Scientist: The surface our binder is to cover is a patch of helices and neighbouring loops, with hydrophobic side chains and several acidic ones. It belongs to an Actinomycetes protein, the NIF system FeS cluster assembly NifU C-terminal domain-containing protein.

The target sequence is: MSAATDGPVIDQALSSFSDMMAADGYVLSWTPAEAESIVVRIDATPEACADCLVPAPVMQAIMTQALAETPYSVDHVVLPSEAAHG

The starting minibinder, 91 residues long, is: SIRRELKRIAREAYRINRKMILDFEFDGRLVRVYIFVVPTSVFVYAQLYRRESPGGHRLLASWLVEVRRENGRLVVTMTVAKEEPFEDEDQ

Folding the sequences together gives this model.
């Protein structure tokens, strides 16, 4: 194992957005993807406000700019909704 | 209109340059505003609610406003993120 993704940098950059999601009952997490990108996952707690969820394109725009001074970018956002088509 | 007010708030938020969550009333309805500061921009995400019952609110609409500096001036961009059918004319 050699270099790992710089998780603390990403966590710090996304902290404002993560705090906002938590206020509405949503938990933000992320995993590394190819080429210094990340996949951001949004999970709902039982207390989440279903009508309050920020649309995925909006979330991606905010997070992409939050990461602008890092080498990382957002590949896509995974919502808590079920994808029905396989 | 709410859209004009949100643009005004966003310009003000750009100058303040601080992360915030604010609640206020507009025309008898709750507005919740999240202010994000990122290296290039200030974003204002606003949610408009209608009171349904004691302790309950229904999200009617939301907007994302970005304020950034381009060529020495502020540029304000607003995107509708969610919308219920209601009249909000700003012409």
């Amino acid at each position: 194992m050699s270099a790992a993704t710089d998780g603390p940098v990403i966590d710090q950059a996304l902290s404002s957005f993560s705090d906002m999601m938590a206020a509405d009952g949503y938990v933000l997490s992320w995993t590394p993807a190819e080429a210094e990108s990340i996949v951001v996952r949004i999970d709902a707690t039982p207390e989440a406000c279903a009508d309050c969820l920020v649309p995925a394109p909006v979330m991606q725009a905010i997070m992409t700019q939050a990461l602008a001074e890092t080498p990382y970018s957002v590949d896509h956002v995974v919502l808590p909704s079920e994808a029905a088509h396989g | 209109s709410i859209r004009r007010e949100l643009k005004r708030i966003a310009r003000e938020a750009y100058r303040i340059n601080r992360k915030m969550i604010l609640d206020f009333e507009f025309d008898g309805r709750l507005v919740r505003v999240y202010i994000f500061v990122v290296p290039t921009s200030v974003f204002v995400y606003a949610q408009l609610y209608r009171r349904e019952s004691p302790g309950g609110h229904r999200l009617l609409a939301s907007w994302l406003v970005e304020v950034r500096r381009e060529n020495g001036r502020l540029v304000v961009t607003m995107t509708v993120a969610k919308e219920e059918p209601f009249e909000d004319e700003d012409q």

What kind of evidence do we have?

Colleague: Every structure and outcome here is computed, and none rests on a binding measurement. Each design is built on the best one so far, the current lead, and compared with it.

Scientist: Does p.Leu64Tyr disrupt the starting binder's association with the target?

Colleague: Yes, predicted association is weaker. The change puts a larger, aromatic side chain on the binder's fourth strand, but neither version docks reliably, so contacts can't explain the loss.

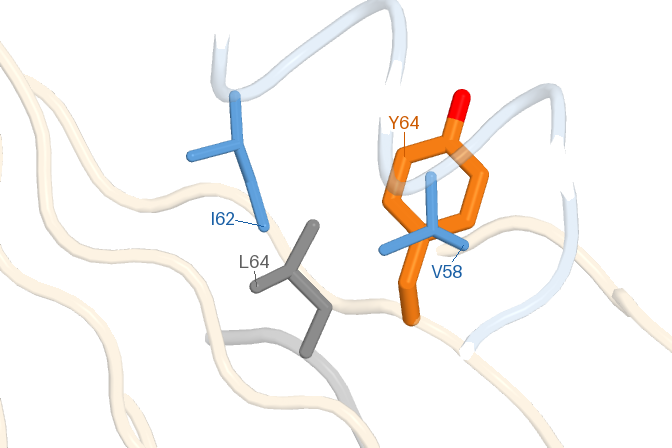
The p.Leu64Tyr change near target Val58 and Ile62, with the old side chain gray, the new one orange and target residues blue. Only one of the repeated predictions is pictured each time, with dashes for its possible hydrogen bonds; the description keeps to bonds found in a majority of the models.

Scientist: Is it true that the p.Arg32Lys variant binds more poorly than the current lead?

Colleague: No, predicted binding is comparable. The change keeps a long, positive side chain on the second strand, and the binder's placement remains uncertain. The starting design stays the lead.

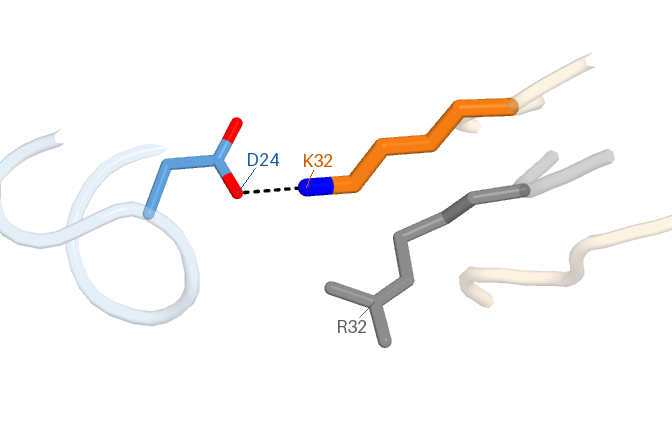
The p.Arg32Lys change beside target Asp24.

Scientist: Does p.Phe43Ile/p.Leu59Tyr do anything to binding at all?

Colleague: Yes, it is predicted to weaken it. The third strand loses an aromatic ring and the fourth gains one. Without a trustworthy complex before or after, I can't assign the loss to either change.

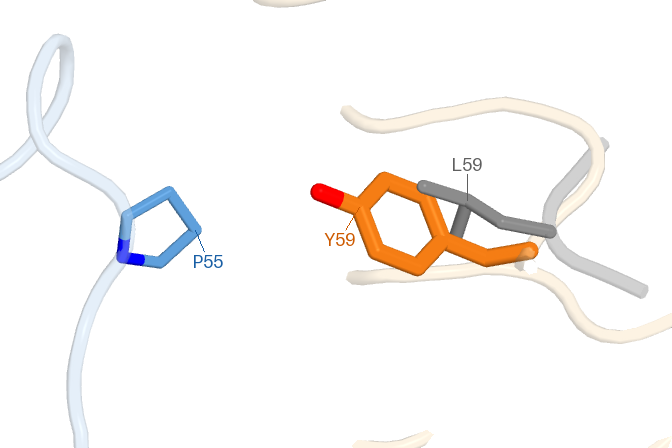
The p.Leu59Tyr change near target Pro55, with the old binder laid onto the new pose.

Scientist: How would you categorise p.Thr40His: affinity-enhancing, affinity-reducing or affinity-neutral?

Colleague: Strongly affinity-enhancing in the predictions, and it becomes the current lead. The binder now has a well-defined placement, with His40, in a loop, just brushing target Gln65 and Glu69. Histidine reaches further than threonine and may suit those polar neighbours, though such light contact hardly explains so large a gain.

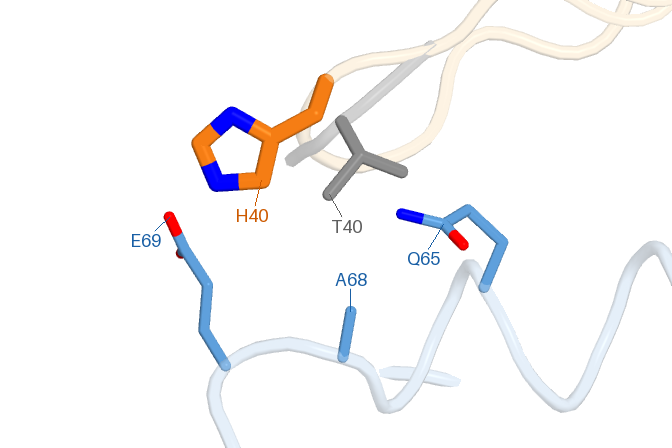
The p.Thr40His change with target Gln65, Ala68 and Glu69.

Scientist: On that lead, does p.Met20Val/p.Ile21Met disrupt association?

Colleague: Yes, modelled association is weaker. On the first strand, the binder's Met20 grazes the target's own Met20, and binder Ile21 rests against that same residue. Neither replacement keeps a steady contact. Losing this hydrophobic packing is a plausible cause, but the two changes can't be separated.

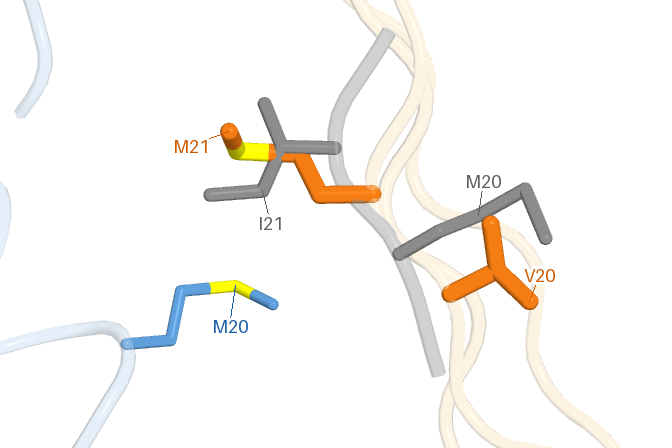
The binder's p.Met20Val/p.Ile21Met changes beside target Met20.

Scientist: Would you say the p.Ile21Val/p.Tyr45Phe variant binds more poorly than the current lead?

Colleague: Yes, it is predicted to bind far more poorly. In the lead, binder Ile21 meets target Met20, and Tyr45, on the binder's third strand, meets target Val54. The changes remove only one carbon and one hydroxyl, yet the variant has no dependable placement. Either or both could be responsible.

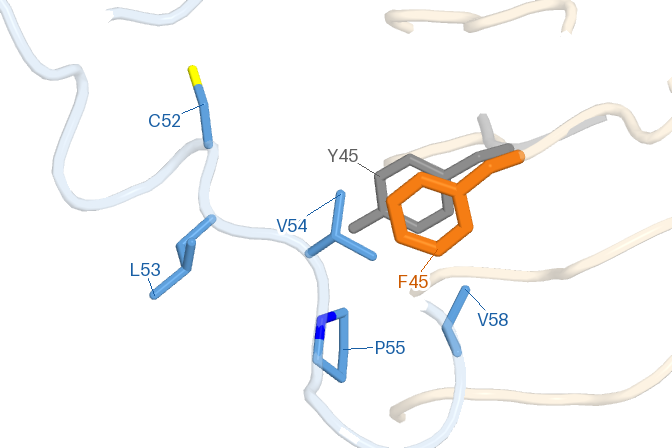
The p.Tyr45Phe change among target Cys52, Leu53, Val54, Pro55 and Val58.

Scientist: Does p.Tyr34Thr/p.Phe43Asp have any effect on binding?

Colleague: Yes, it greatly weakens predicted binding. Tyr34, on the binder's second strand, lies against target Met20 and Asp24 and hydrogen-bonds to the latter, while binder Phe43 covers target Ile62 and Gln65. With both rings gone, docking becomes uncertain. A charged aspartate beside isoleucine is probably costly, though the shorter threonine may contribute too.

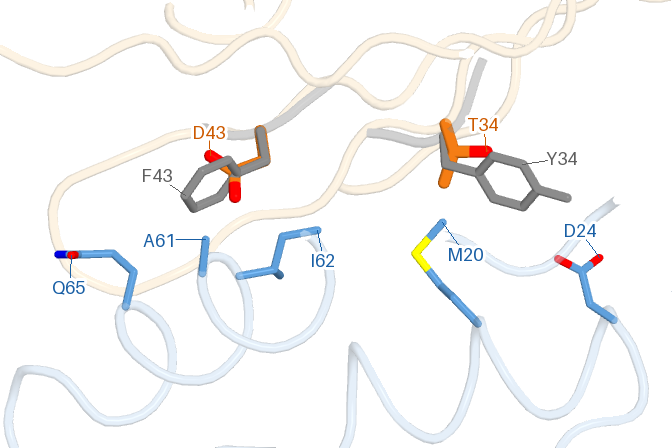
The p.Tyr34Thr/p.Phe43Asp variant laid onto the earlier pose, with target Met20, Asp24, Ile62 and Gln65.

Scientist: How would you categorise p.Leu64Tyr now that the binder carries His40?

Colleague: Strongly affinity-reducing, by prediction. Binder Leu64 nestles against target Val58 and Ile62, and with tyrosine there the complex is no longer well defined. I infer that this aliphatic patch accommodates leucine better than a long, rigid ring with a polar tip.

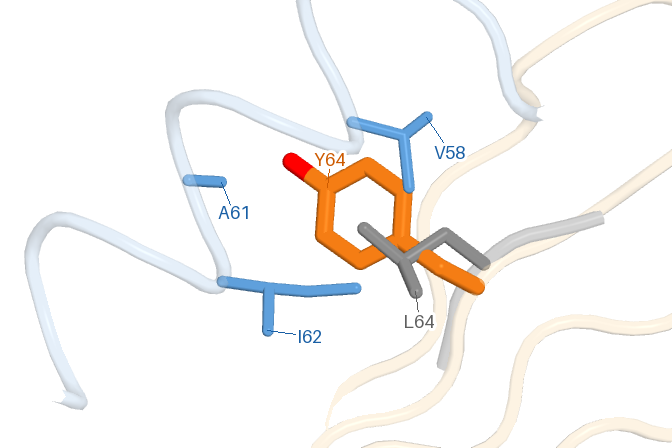
The p.Leu64Tyr change with target Val58, Ala61 and Ile62.

Scientist: Does p.Val38Trp disrupt the binder's association with the target?

Colleague: Yes, predicted association is severely disrupted. Val38, on the binder's second strand, sits against Gln65 and Ala66 of a target helix, whereas the tryptophan variant finds no convincing position. The strand probably lies too close to the helix to admit such a large side chain.

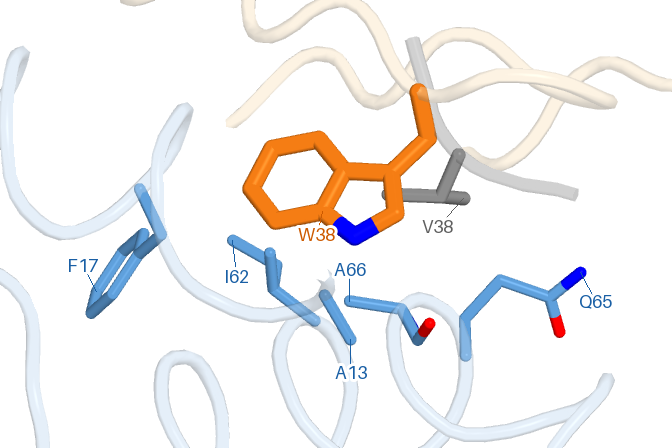
The p.Val38Trp change with target Phe17, Ile62, Gln65 and Ala66.

Scientist: Is it true that p.Tyr45Met leaves the binder weaker than the current lead?

Colleague: Yes, far weaker in the predictions. Methionine still contacts target Val54, as the tyrosine does, so the contacts alone don't account for it. A flexible chain may be a poor substitute for tyrosine's broad, rigid ring and hydroxyl.

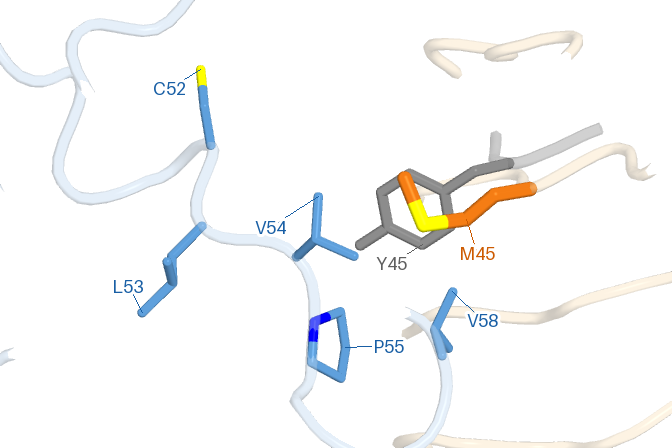
The p.Tyr45Met change among target Cys52, Leu53, Val54, Pro55 and Val58.

Scientist: Does p.Pro39Tyr do anything to binding?

Colleague: Yes, it sharply weakens computed binding. Pro39, in a binder loop, leans on target Ala66 and Glu69, and its backbone hydrogen-bonds to target Gln65. The tyrosine variant can't be placed reliably. Proline restricts the backbone, so it may hold the loop in the shape those contacts need.

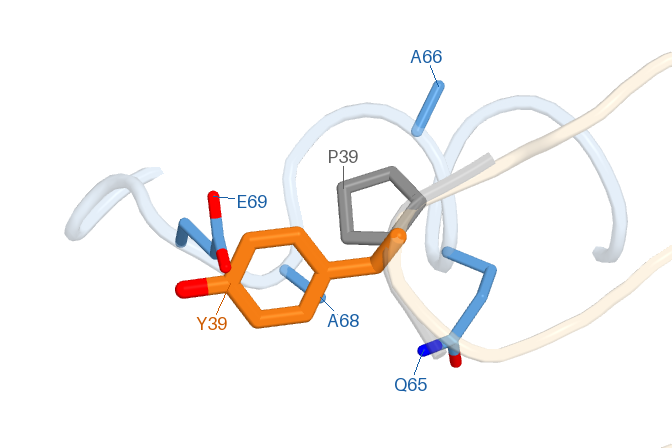
The p.Pro39Tyr variant laid onto the earlier pose, with target Gln65, Ala66, Ala68 and Glu69.

Scientist: Is p.Ile21Pro affinity-enhancing, affinity-reducing or neutral?

Colleague: Affinity-reducing, as modelled. Binder position 21 loses its hold on target Met20. Elsewhere, binder Tyr34 loses its packing and hydrogen bond with target Asp24, and binder Gln47 its hydrogen bond to the backbone of target Cys52, although binder Phe36 picks up target Ser16. Proline lacks the amide hydrogen used in strand pairing, so a distorted sheet could explain these wider effects.

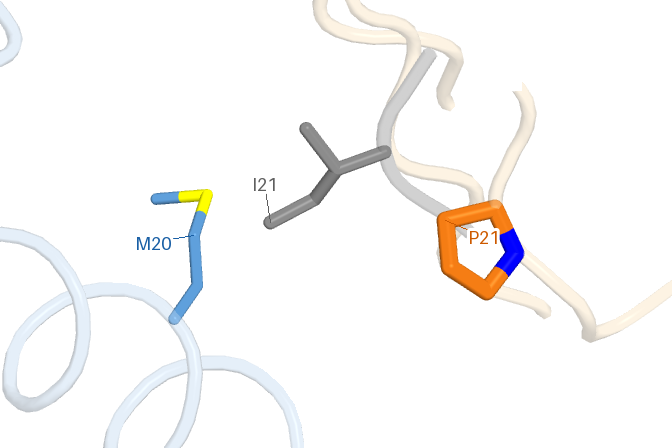
The p.Ile21Pro change beside target Met20.

Scientist: Does p.Ala81Tyr disrupt association?

Colleague: No, predicted association is promoted, and Tyr81 joins His40 in the current lead. On the fifth strand, alanine scarcely reaches target Pro55 and Val58, while tyrosine lies against target Pro57 and Val58. Aromatic rings pack well against proline, which probably helps here. Binder Lys19 also gains contact with target Met20, and binder Tyr49 a hydrogen bond to the backbone of target Asp51.

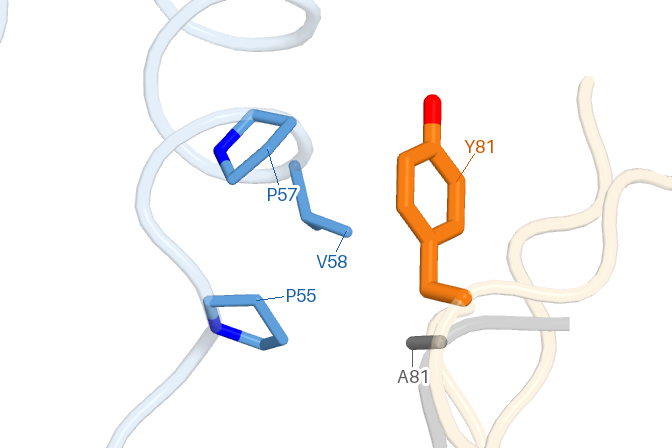
The p.Ala81Tyr change with target Pro55, Pro57 and Val58.

Scientist: In your opinion, does the p.Phe36Arg/p.Tyr81Arg variant bind more poorly than this lead?

Colleague: Yes, it is expected to bind far more poorly. Phe36, on the binder's second strand, fits among target Phe17, Met20 and Ile62, and binder Tyr81 covers target Pro57 and Val58. With two arginines, no reliable complex emerges. Burying charge against hydrophobic patches is the likely problem, though neither change is isolated.

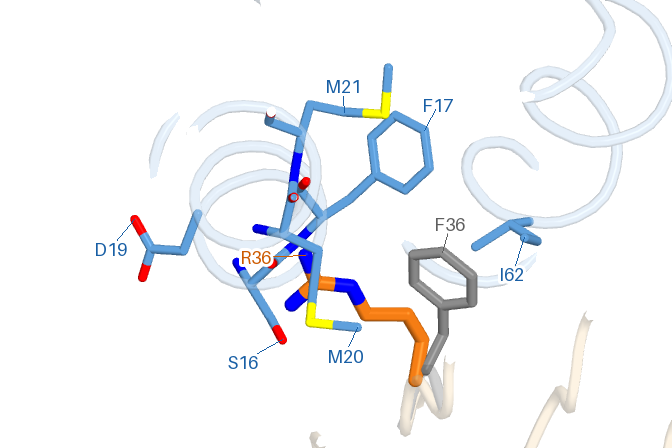
The p.Phe36Arg change, with the variant laid onto the earlier pose, near target Phe17, Met20, Met21 and Ile62.

Scientist: Does p.Tyr34Leu/p.Arg73Glu do anything to binding at all?

Colleague: Yes, it strengthens predicted binding, and both changes enter the current lead. Binder Leu34 keeps the contact with target Met20 but gives up tyrosine's packing and hydrogen bond with target Asp24, so that bond appears dispensable. Position 73, on the binder's fifth strand, has no lasting target contact either way. Binder Tyr49 gains packing against target Asp51, but the contacts don't reveal which change helps.

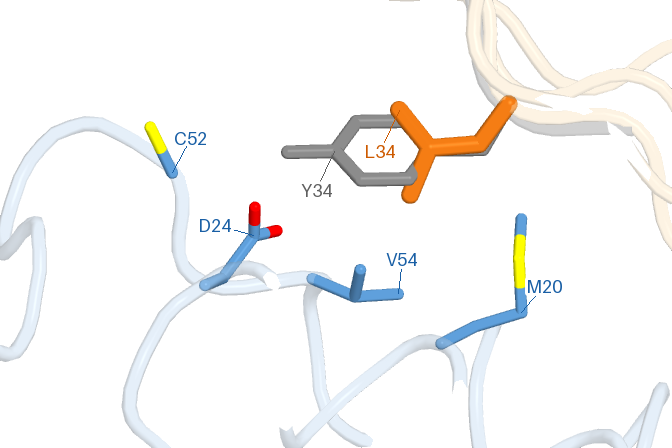
The p.Tyr34Leu change with target Met20, Asp24, Cys52 and Val54.

Scientist: How would you categorise p.His57Arg?

Colleague: Affinity-enhancing in the predictions, so it is carried into the current lead. Histidine, on the fourth strand, only skims target Asp51, whereas arginine lies against it and forms a salt bridge. Its longer reach and dependable positive charge probably suit this acidic loop residue.

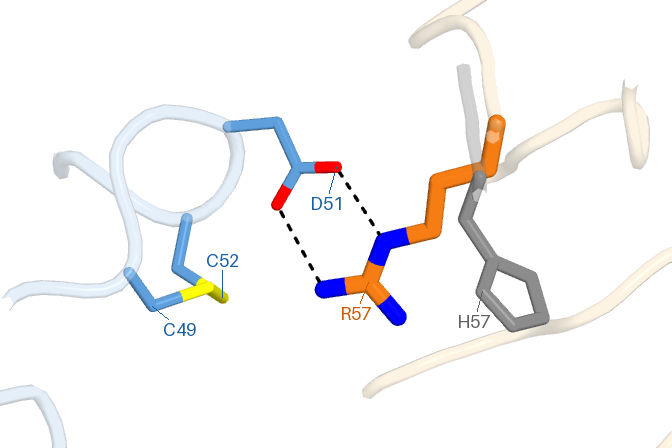
The p.His57Arg change with target Cys49, Asp51 and Cys52.

Scientist: Does p.Pro39Leu disrupt association with the target?

Colleague: Yes, modelled association is badly disrupted. Leucine touches target Ala68 and Glu69, but the contact with target Ala66 and the backbone hydrogen bond to target Gln65 are gone. Binder Phe36 also loses target Met21, and binder Gln47 its packing and hydrogen bond with target Cys52. As with tyrosine here, losing proline's constraint may reshape the loop and unsettle the interface.

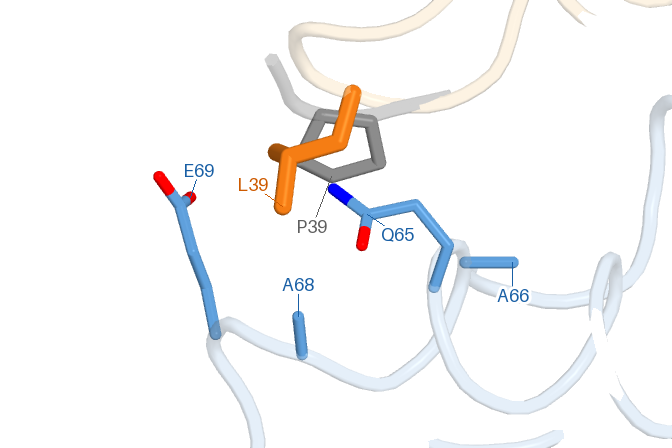
The p.Pro39Leu change with target Gln65, Ala66, Ala68 and Glu69.

Scientist: Is it true that the p.Tyr49Asn/p.Leu64Tyr variant binds more poorly than the current lead?

Colleague: Yes, predicted binding is much poorer. On the binder's third strand, Asn49 loses tyrosine's packing against target Asp51 and the hydrogen bond to its backbone. Binder Tyr64 still meets target Val58, and binder Tyr81 gains target Pro55. However, binder Pro39 loses its bond to target Gln65, and binder Tyr45 and Arg57 lose their packing against target Val58 and Asp51, respectively. Since p.Leu64Tyr is unfavourable alone in earlier designs, the asparagine's share is unclear.

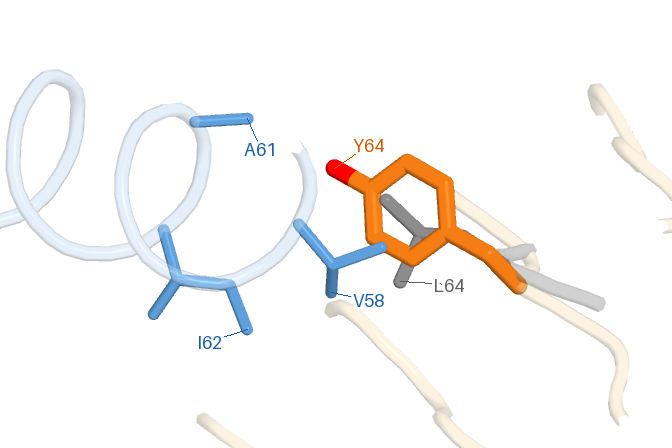
The p.Leu64Tyr change beside target Val58, Ala61 and Ile62.

Scientist: Does p.Phe43Leu/p.Tyr45Gln make any difference to binding?

Colleague: Yes, it is predicted to weaken it greatly. Binder Leu43 keeps target Ile62 and Gln65, while binder Gln45 keeps target Val54 but trades Pro55 and Val58 for Ile62. Binder Pro39 and His40 lose their hydrogen bonds to target Gln65 and Glu69, and binder Phe36 loses target Met21. Binder Arg57 adds a backbone hydrogen bond to target Asp51, and binder Leu64 reaches target Ile62, apparently without compensating. Removing both rings may alter how the sheet sits.

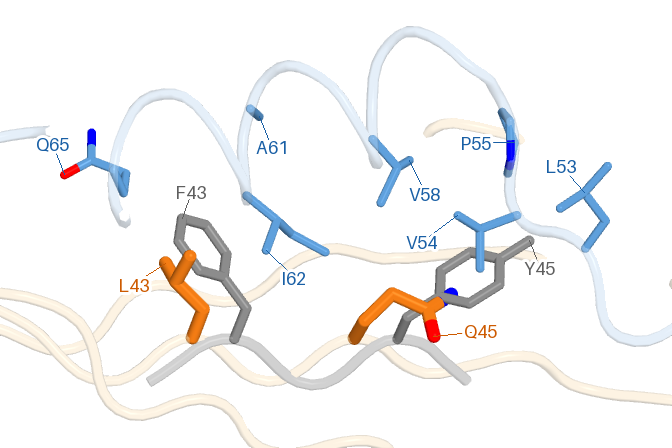
The p.Phe43Leu/p.Tyr45Gln changes with target Val54, Pro55, Val58, Ile62 and Gln65.

Scientist: Which design comes out best overall?

Colleague: The one carrying p.Tyr34Leu/p.Thr40His/p.His57Arg/p.Arg73Glu/p.Ala81Tyr. Its predicted binding is far better than the starting design's, and its interface is modelled with confidence.

Its sequence is: SIRRELKRIAREAYRINRKMILDFEFDGRLVRVLIFVVPHSVFVYAQLYRRESPGGRRLLASWLVEVRRENGELVVTMTVYKEEPFEDEDQ

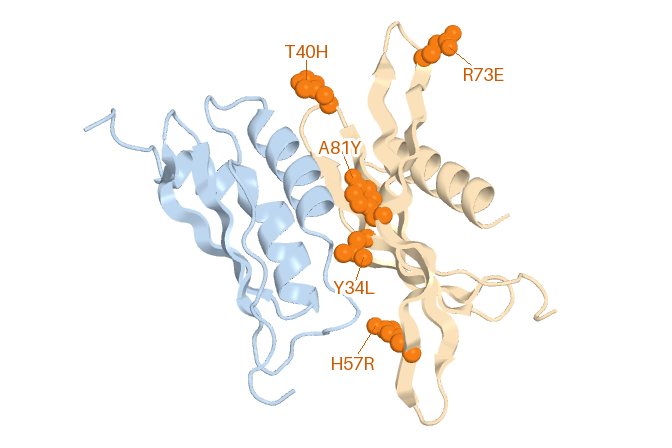
The whole final complex, with the target pale blue, the binder pale orange and side chains that differ from the start as orange spheres.

Scientist: So what does this target want from a binder?

Colleague: The predictions favour a sheet with a closely fitted hydrophobic face. Binder Phe36 sits among target Phe17, Met20, Met21 and Ile62, and binder Phe43 covers target Ile62 and Gln65, though neither ring is changed on its own. Tyrosines at binder positions 45 and 81 cover target Val54, Pro55, Pro57 and Val58. Aliphatic side chains complete the face: binder Ile21 and Leu34 on target Met20, binder Val38 by target Ala66, and binder Leu64 on target Val58.

Around that face, they favour polar partners for the target's acids. The binder's Arg57, Lys19 and Arg32 pair with target Asp51, Asp19 and Asp24, respectively, and binder Gln47 and Tyr49 hydrogen-bond to the target's loop backbone. In the binder's own loop, they favour Pro39, bonded through its backbone to target Gln65, followed by His40, bonded to target Glu69.

They disfavour large rings at binder positions 38 and 64, proline at 21, and replacing Pro39 or Tyr45. On the less direct evidence of paired changes, they also disfavour charged side chains in place of the rings that cover the target's hydrophobic patches.